# Side-chain swaps in a minibinder against an Atopobium deltae toxin

Our target is the toxin component of a putative toxin-antitoxin system from Atopobium deltae, or possibly one domain of it: MSRQAIRDLTKTLRSYMGVSDNQKFPVMKFLEFVMPKIYEDFNYEILSKEEMKNKHGETYPNKRIIHLRQDVYEGACNGNGRDLYTVAHEIGHFFMHAGDYSFARRAQEEFPVYENSEWQADVFAAELLMPYTEIKNMRPADVSRIYGVSPTAAQVQCRIVNK

We begin with this 92-residue minibinder: SKEKVELIKKYLKKFQGQKFKDKEEMIKVAKKYASEVLPDVDFENMSAEDLIDYLRGGSASAYPEDYEDLESLEKVITNGMFYLLFVLEEEL

A model of the two together, with the target as the first chain:
């Protein structure tokens, strides 16, 4: 899936939520209240560390289930940027890596070098949380503050956004 | 640039084909490769956590478990190099 295709997908999700590119995306509201309305059989489950072991999140797109480890869920609810990024990453798996038709399914089948889905989910999370068009002229500290992401995430996305 | 894209492709292949003695060797090699692709970034003075955060584009990828053993660290760094490759290719 190309970066532009991921960008189009994240812009669609922001538009669906009525969230402009200069606003923070409400990740937990989207997960808990919006995704179940889009998909009637969607569910998310909060599991213990013993149940998930060292996995922080896991997505089963064909079953329409997202699993979150309890510490990740609680951190995301408290606004922790790392944990919000992890939840956004799992949402990316849900929309891009489903067996169902999705915006990204055809593009994913055409990416032999990029068949590792983890980096695509990371690109999705970055683009959802830090929209390209708004941050290209912003300082990383302002991006981190406004969008609620870690300073490192803001620095990397700002560097990637070409100057 | 095209030069950076070819470098990261080369280093991805080398990294995936290499066996590492320990985490310290893996981190040293990853820093070397990252520094040659992005020479203006001071990777040498980064902690392992900061390197992972930088390569993966955010804190979501840098949990303590990600660098506790060789297998976990290798997966995270490899994914970070794919992330960087994807971003650099889009610049072309």
């Amino acid at each position: 899936m190309s970066r532009q295709a991921i960008r189009d997908l994240t812009k669609t999700l922001r538009s669906y939520m009525g969230v402009s590119d200069n606003q923070k995306f409400p990740v937990m509201k989207f997960l808990e209240f919006v995704m179940p309305k889009i998909y009637e059989d969607f569910n998310y489950e909060i599991l213990s560390k013993e149940e998930m072991k060292n996995k922080h999140g896991e997505t089963y797109p064909n079953k329409r289930i997202i699993h979150l480890r309890q510490d990740v869920y609680e951190g995301a609810c408290n606004g922790n940027g790392r944990d919000l990024y992890t939840v956004a990453h799992e949402i990316g798996h849900f929309f891009m890596h489903a067996g169902d038709y999705s915006f990204a399914r055809r593009a994913q089948e055409e990416f032999p070098v990029y068949e590792n889905s983890e980096w695509q989910a990371d690109v999705f999370a970055a683009e959802l949380l830090m929209p390209y068009t708004e941050i290209k002229n912003m300082r990383p500290a302002d991006v981190s503050r406004i969008y609620g992401v870690s300073p490192t995430a803001a620095q990397v996305q700002c560097r990637i956004v070409n100057k | 640039s095209k030069e950076k894209v070819e470098l990261i492709k080369k280093y991805l292949k080398k990294f995936q084909g290499q066996k590492f003695k320990d985490k310290e060797e893996m981190i040293k090699v990853a820093k070397k490769y990252a520094s040659e692709v992005l020479p203006d970034v001071d990777f040498e003075n980064m902690s392992a956590e900061d390197l992972i955060d930088y390569l993966r584009g955010g804190s979501a990828s840098a949990y303590p478990e990600d660098y506790e053993d060789l297998e976990s660290l290798e997966k995270v760094i490899t994914n970070g190099m794919f992330y960087l490759l994807f971003v650099l290719e889009e610049e072309l």

The site is mostly helical. On the target, it runs from H56 and R69, past R82, Y85 and T86, to W119 and D122, and takes in T152, V156 and R159. The binder meets it mainly with helix 3, helix 4 and the loop between them.

All structures and outcomes here are computed, and none is measured. Each candidate is built on the best design so far, the template, and compared with it. Residues belong to the binder unless identified as the target's.

## D40V + E65D

Our first candidate makes two loop swaps, D40V + E65D, and predicted binding is essentially unchanged. Valine cannot keep the salt bridge from D40 to the target's R159. The shorter D65 still pairs with the target's R69 and hydrogen-bonds to its H56, and adds a bridge to its K49. Loss and gain may cancel, but we cannot separate them. We keep the starting design.

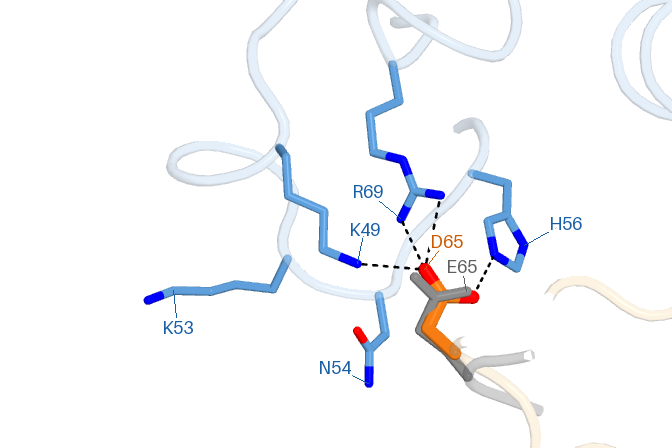
E65D beside target K49, N54, H56 and R69, with the old side chain gray, the new one orange and target residues blue. These views use one predicted model apiece and draw its polar contacts as dashes; a bond that most other predictions lack is treated as absent in the text.

## Y83K

With Y83K, in helix 4, predicted affinity is far higher. The tyrosine lies against the target's W119, D122, V123 and I160. Lysine trades that broad contact for a salt bridge to target D122, while R56 loses its own bridge to that aspartate. The binder also repositions, and D53 pairs with target R82. A flexible cation probably suits this acidic spot better than a bulky ring, though the new placement may contribute. This becomes the template.

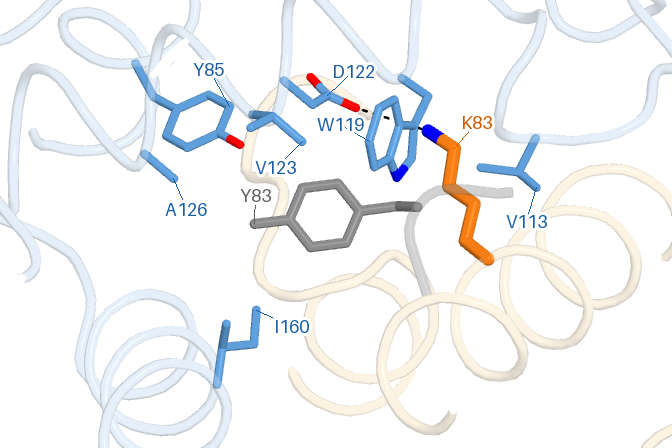
Y83K among target Y85, W119, D122, V123 and I160.

## G57L

G57L, just after helix 3, is expected to hurt. Where glycine only grazes the target's V156, leucine rests against it and makes a backbone hydrogen bond to target Y85. Yet A60 loses contact with that tyrosine, and E65 lets go of target H56. Perhaps the loop needs glycine's small size or backbone freedom. G57 stays.

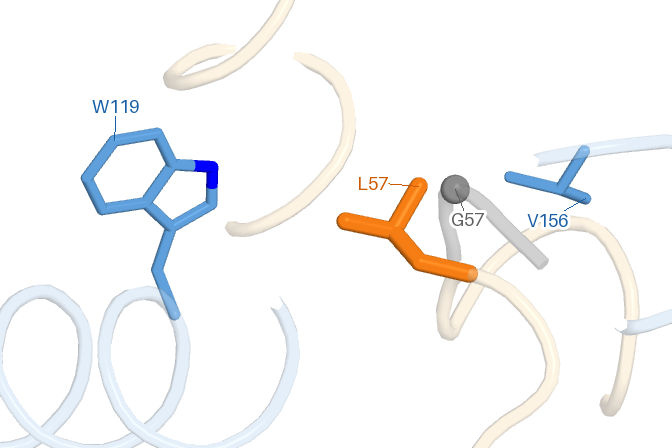
G57L with target W119 and V156.

## S61E

Next comes S61E, in the same loop, and the candidate ranks worse. Serine makes only glancing contacts here. Glutamate reaches the target's H89 and hydrogen-bonds to it, but brings its negative charge near the target's E90 and E118. Repulsion plausibly outweighs the new bond, and we keep serine.

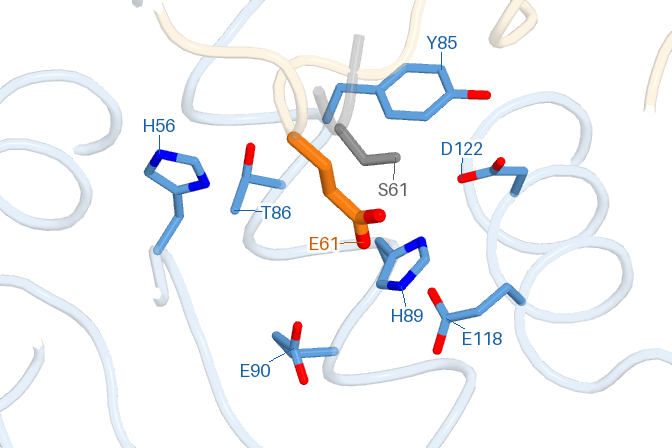
S61E with target H89, E90 and E118 among its neighbors.

## N79L

When we make N79L in helix 4, predicted binding is sharply reduced. The asparagine has no consistent partner on the target in this template, yet with leucine the binder cannot be placed with confidence. The contacts do not explain so large an effect. N79 remains.

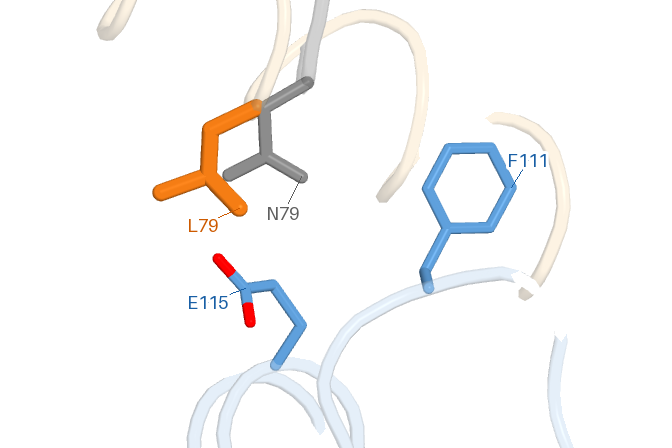
N79L near target F111 and E115.

## A60P + K75L

A60P + K75L pairs a loop swap with one in helix 4, and predicted affinity is lower. Proline keeps alanine's backbone hydrogen bond to the target's R82 and its contacts with target R82 and Y85. Position 75 has no lasting contact as either residue. Farther along the loop, E65 loses its hold on target H56. We cannot assign the decline to either swap, and neither is retained from this candidate.

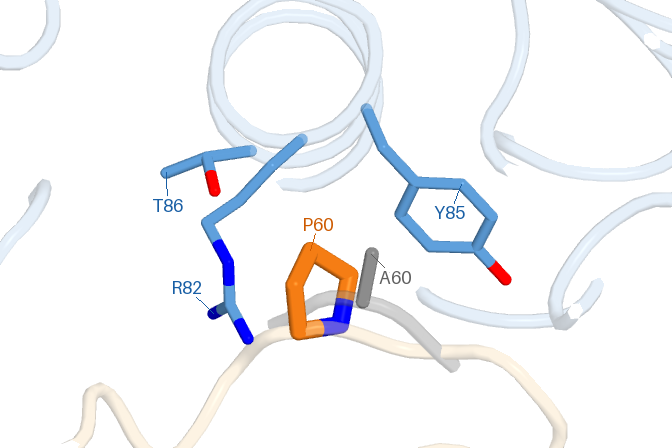
A60P against target R82, Y85 and T86.

## V87T

V87T, in helix 4, is expected to help. Valine merely brushes the target's I160. Threonine is nearly the same size but carries a hydroxyl, and it hydrogen-bonds to target W119. K83 also settles against target E118 and W119, although E65 loses some contacts. Adding a polar partner without adding bulk is a likely reason for the gain. T87 joins the template.

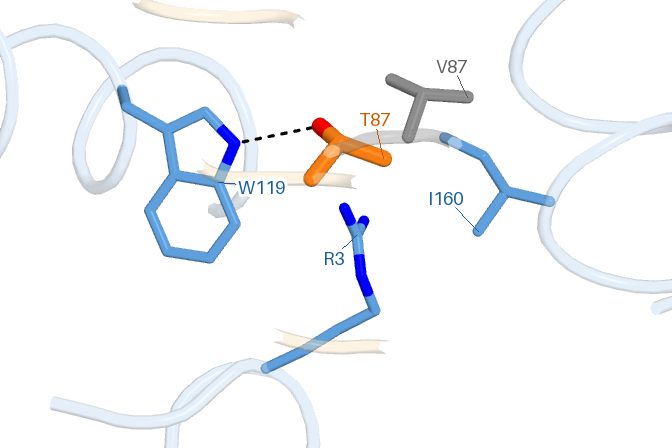
V87T with target R3, W119 and I160.

## Q16K

Q16K, in helix 1, leaves predicted binding about where it was. Neither glutamine nor lysine engages the target, so the added charge has no partner there. Some polar contacts rearrange elsewhere, with no evident net effect. The template keeps Q16.

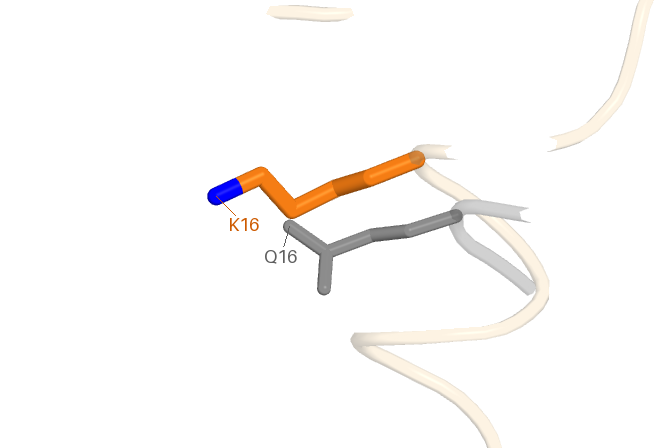
Q16K, with no target residue close enough to be drawn.

## F82L + E91K

The candidate with F82L + E91K, both in helix 4, ranks far worse. Leucine touches the target's F111 and E115 as phenylalanine does, but offers no aromatic face. Glutamate at 91 skims target K163, whereas lysine lies against it, bringing two positive side chains together. E49 and A60 also lose their bonds to target R82. Either swap could be responsible, and we discard both.

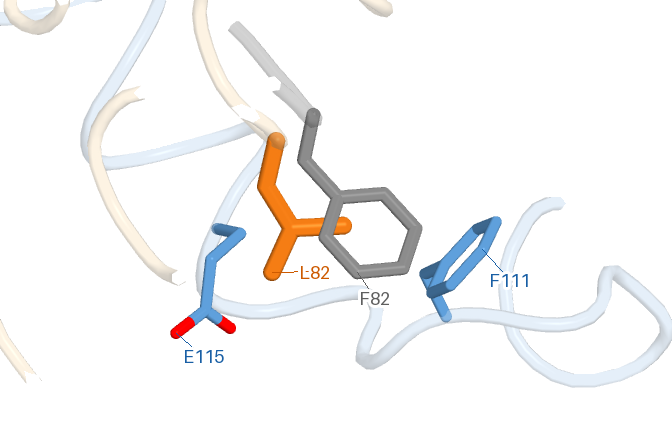
F82L beside target F111 and E115.

## A48V + A60P

For A48V + A60P, predicted binding is improved. Position 48, in helix 3, has no persistent target contact before or after. Proline again preserves alanine's contacts with the target's R82 and Y85. It might stiffen the loop, or valine might steady the helix, but the contacts do not explain the gain. Since A60P also appears in a poorer candidate and is never tested alone, we credit only the pair. Both swaps enter the template.

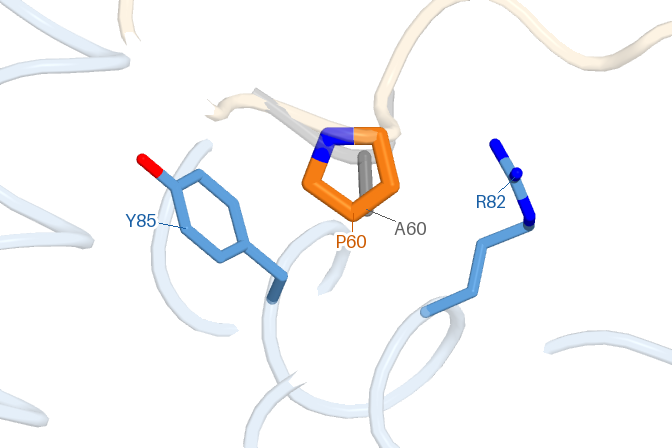
A60P next to target R82 and Y85.

## K4F

K4F, in helix 1, gives lower predicted affinity. The lysine sits near the target's positively charged R159 and K163, so removing its charge might seem attractive. But phenylalanine finds no stable partner, and the binder moves. D50 loses its hydrogen bond to target T152, and K83 its contact with target E118. That displacement may cost more than the relief of repulsion gains. We stay with K4.

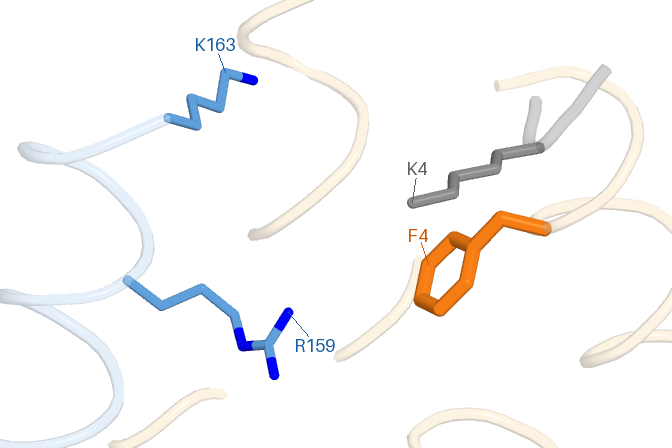
K4F near target R159 and K163.

## Y54M

Y54M, in helix 3, is expected to hurt badly. Tyrosine spans the target's T152 and V156, while methionine reaches only the valine. A broad, rigid ring probably covers this patch in a way that a slim, flexible chain cannot. The template holds on to Y54.

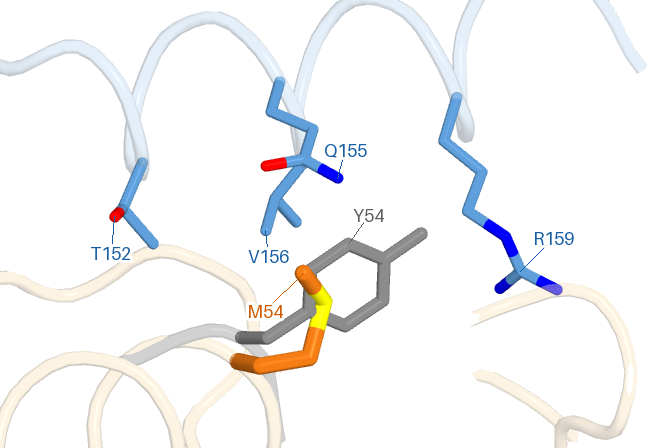
Y54M facing target T152, Q155, V156 and R159.

## Y63R

Back in the loop, Y63R makes no appreciable difference to predicted binding. Tyrosine lies against the target's H56 and R82 and hydrogen-bonds to its D83 and T86. Arginine keeps the bond to target T86, adds one to target H56 and forms a salt bridge with target D83. It also puts positive charge beside target R82, which may offset those gains. We keep tyrosine.

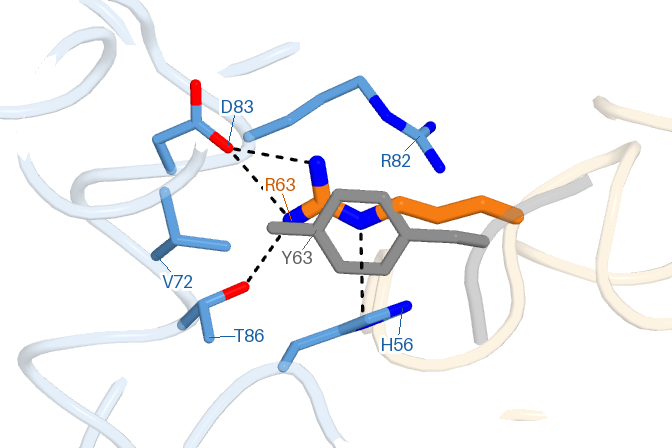
Y63R among target H56, V72, R82, D83 and T86.

## D66E

With the loop swap D66E, the candidate ranks about level with the template. Aspartate sits at the fringe of the target's N54 and H56, and the longer glutamate reaches that histidine and hydrogen-bonds to it. A bond at the edge, presumably competing with water, may be worth little. D66 stays.

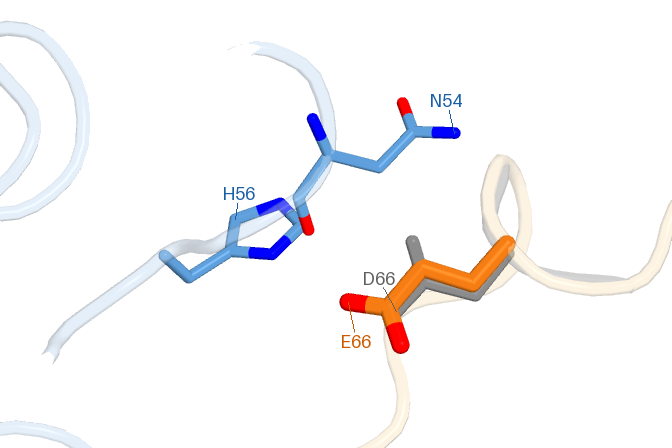
D66E beside target N54 and H56.

## E90D

Predicted affinity is higher with E90D, near the end of helix 4. Like glutamate, aspartate forms a salt bridge with the target's R3, hydrogen-bonds to that residue's backbone and touches target W119. Elsewhere, Y63 gains contact with target T86, and N79 with target E115. The shorter acid may hold the same partners with less flexibility to give up. We carry D90 forward.

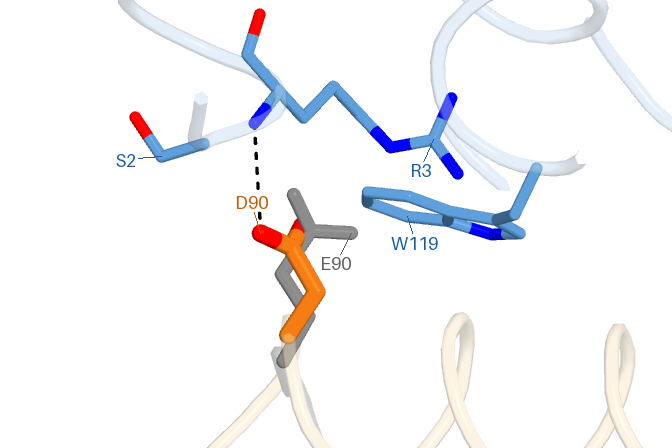
E90D with target S2, R3 and W119.

## E91R

One position along, E91R reduces predicted binding. In this template, glutamate forms a salt bridge with the target's K163. Arginine still touches that lysine but cannot pair with it, and D90 loses its hydrogen bond to the backbone of target R3. A positive charge seems unwelcome here, which also fits the candidate containing E91K. We keep E91.

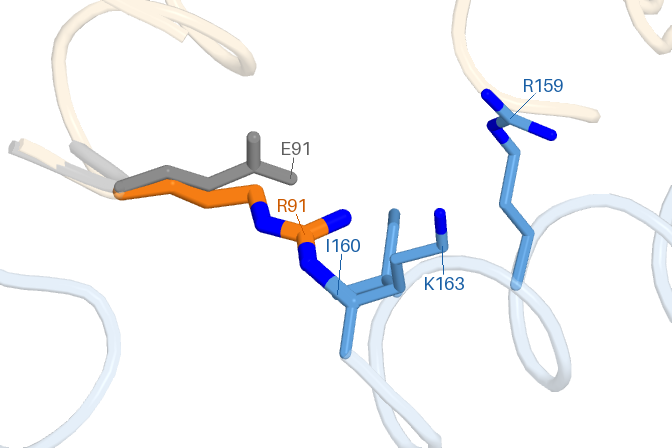
E91R near target R159, I160 and K163.

## The resulting design

The best design carries A48V + A60P + Y83K + V87T + E90D. It ranks far better than the start, and its interface is predicted with confidence.

Its sequence is: SKEKVELIKKYLKKFQGQKFKDKEEMIKVAKKYASEVLPDVDFENMSVEDLIDYLRGGSPSAYPEDYEDLESLEKVITNGMFKLLFTLEDEL

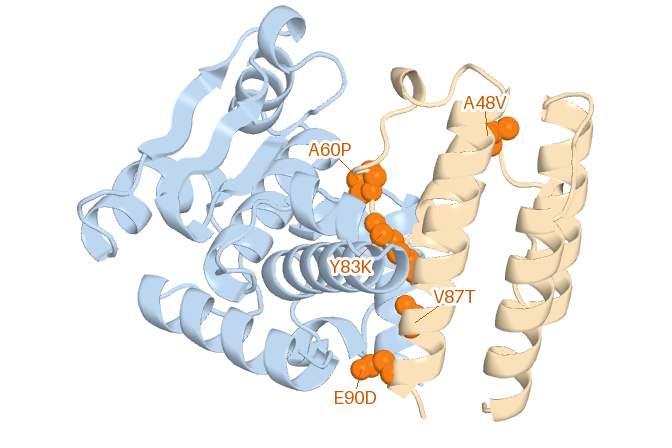
The whole final complex, with the target pale blue, the binder pale orange and side chains that differ from the start as orange spheres.

## What this target wants from a binder

Along helix 4, the predictions favor matched charges and compact polar groups around the target's W119. Lysine at 83, pairing with target D122, brings the largest predicted gain. Threonine at 87 supplies a hydrogen bond to the tryptophan, a short acid at 90 meets target R3, and an acid at 91 meets target K163. F82 and F86 provide aromatic surface, though neither is tested alone.

In helix 3, the predictions favor tyrosine's ring at 54, over the target's T152 and V156, while E49 and D53 pair with target R82. In the loop, they favor keeping G57 and S61 small, and they support P60 only together with V48. Position 63 accepts tyrosine or arginine, both able to bond to target D83 and T86.

The swaps to avoid, on these predictions, are methionine at 54, leucine at 57 or 79, phenylalanine at 4, glutamate at 61 and a positive charge at 91. An extra contact is no guarantee of better predicted binding, so weigh each one against the charges around it and the contacts it displaces.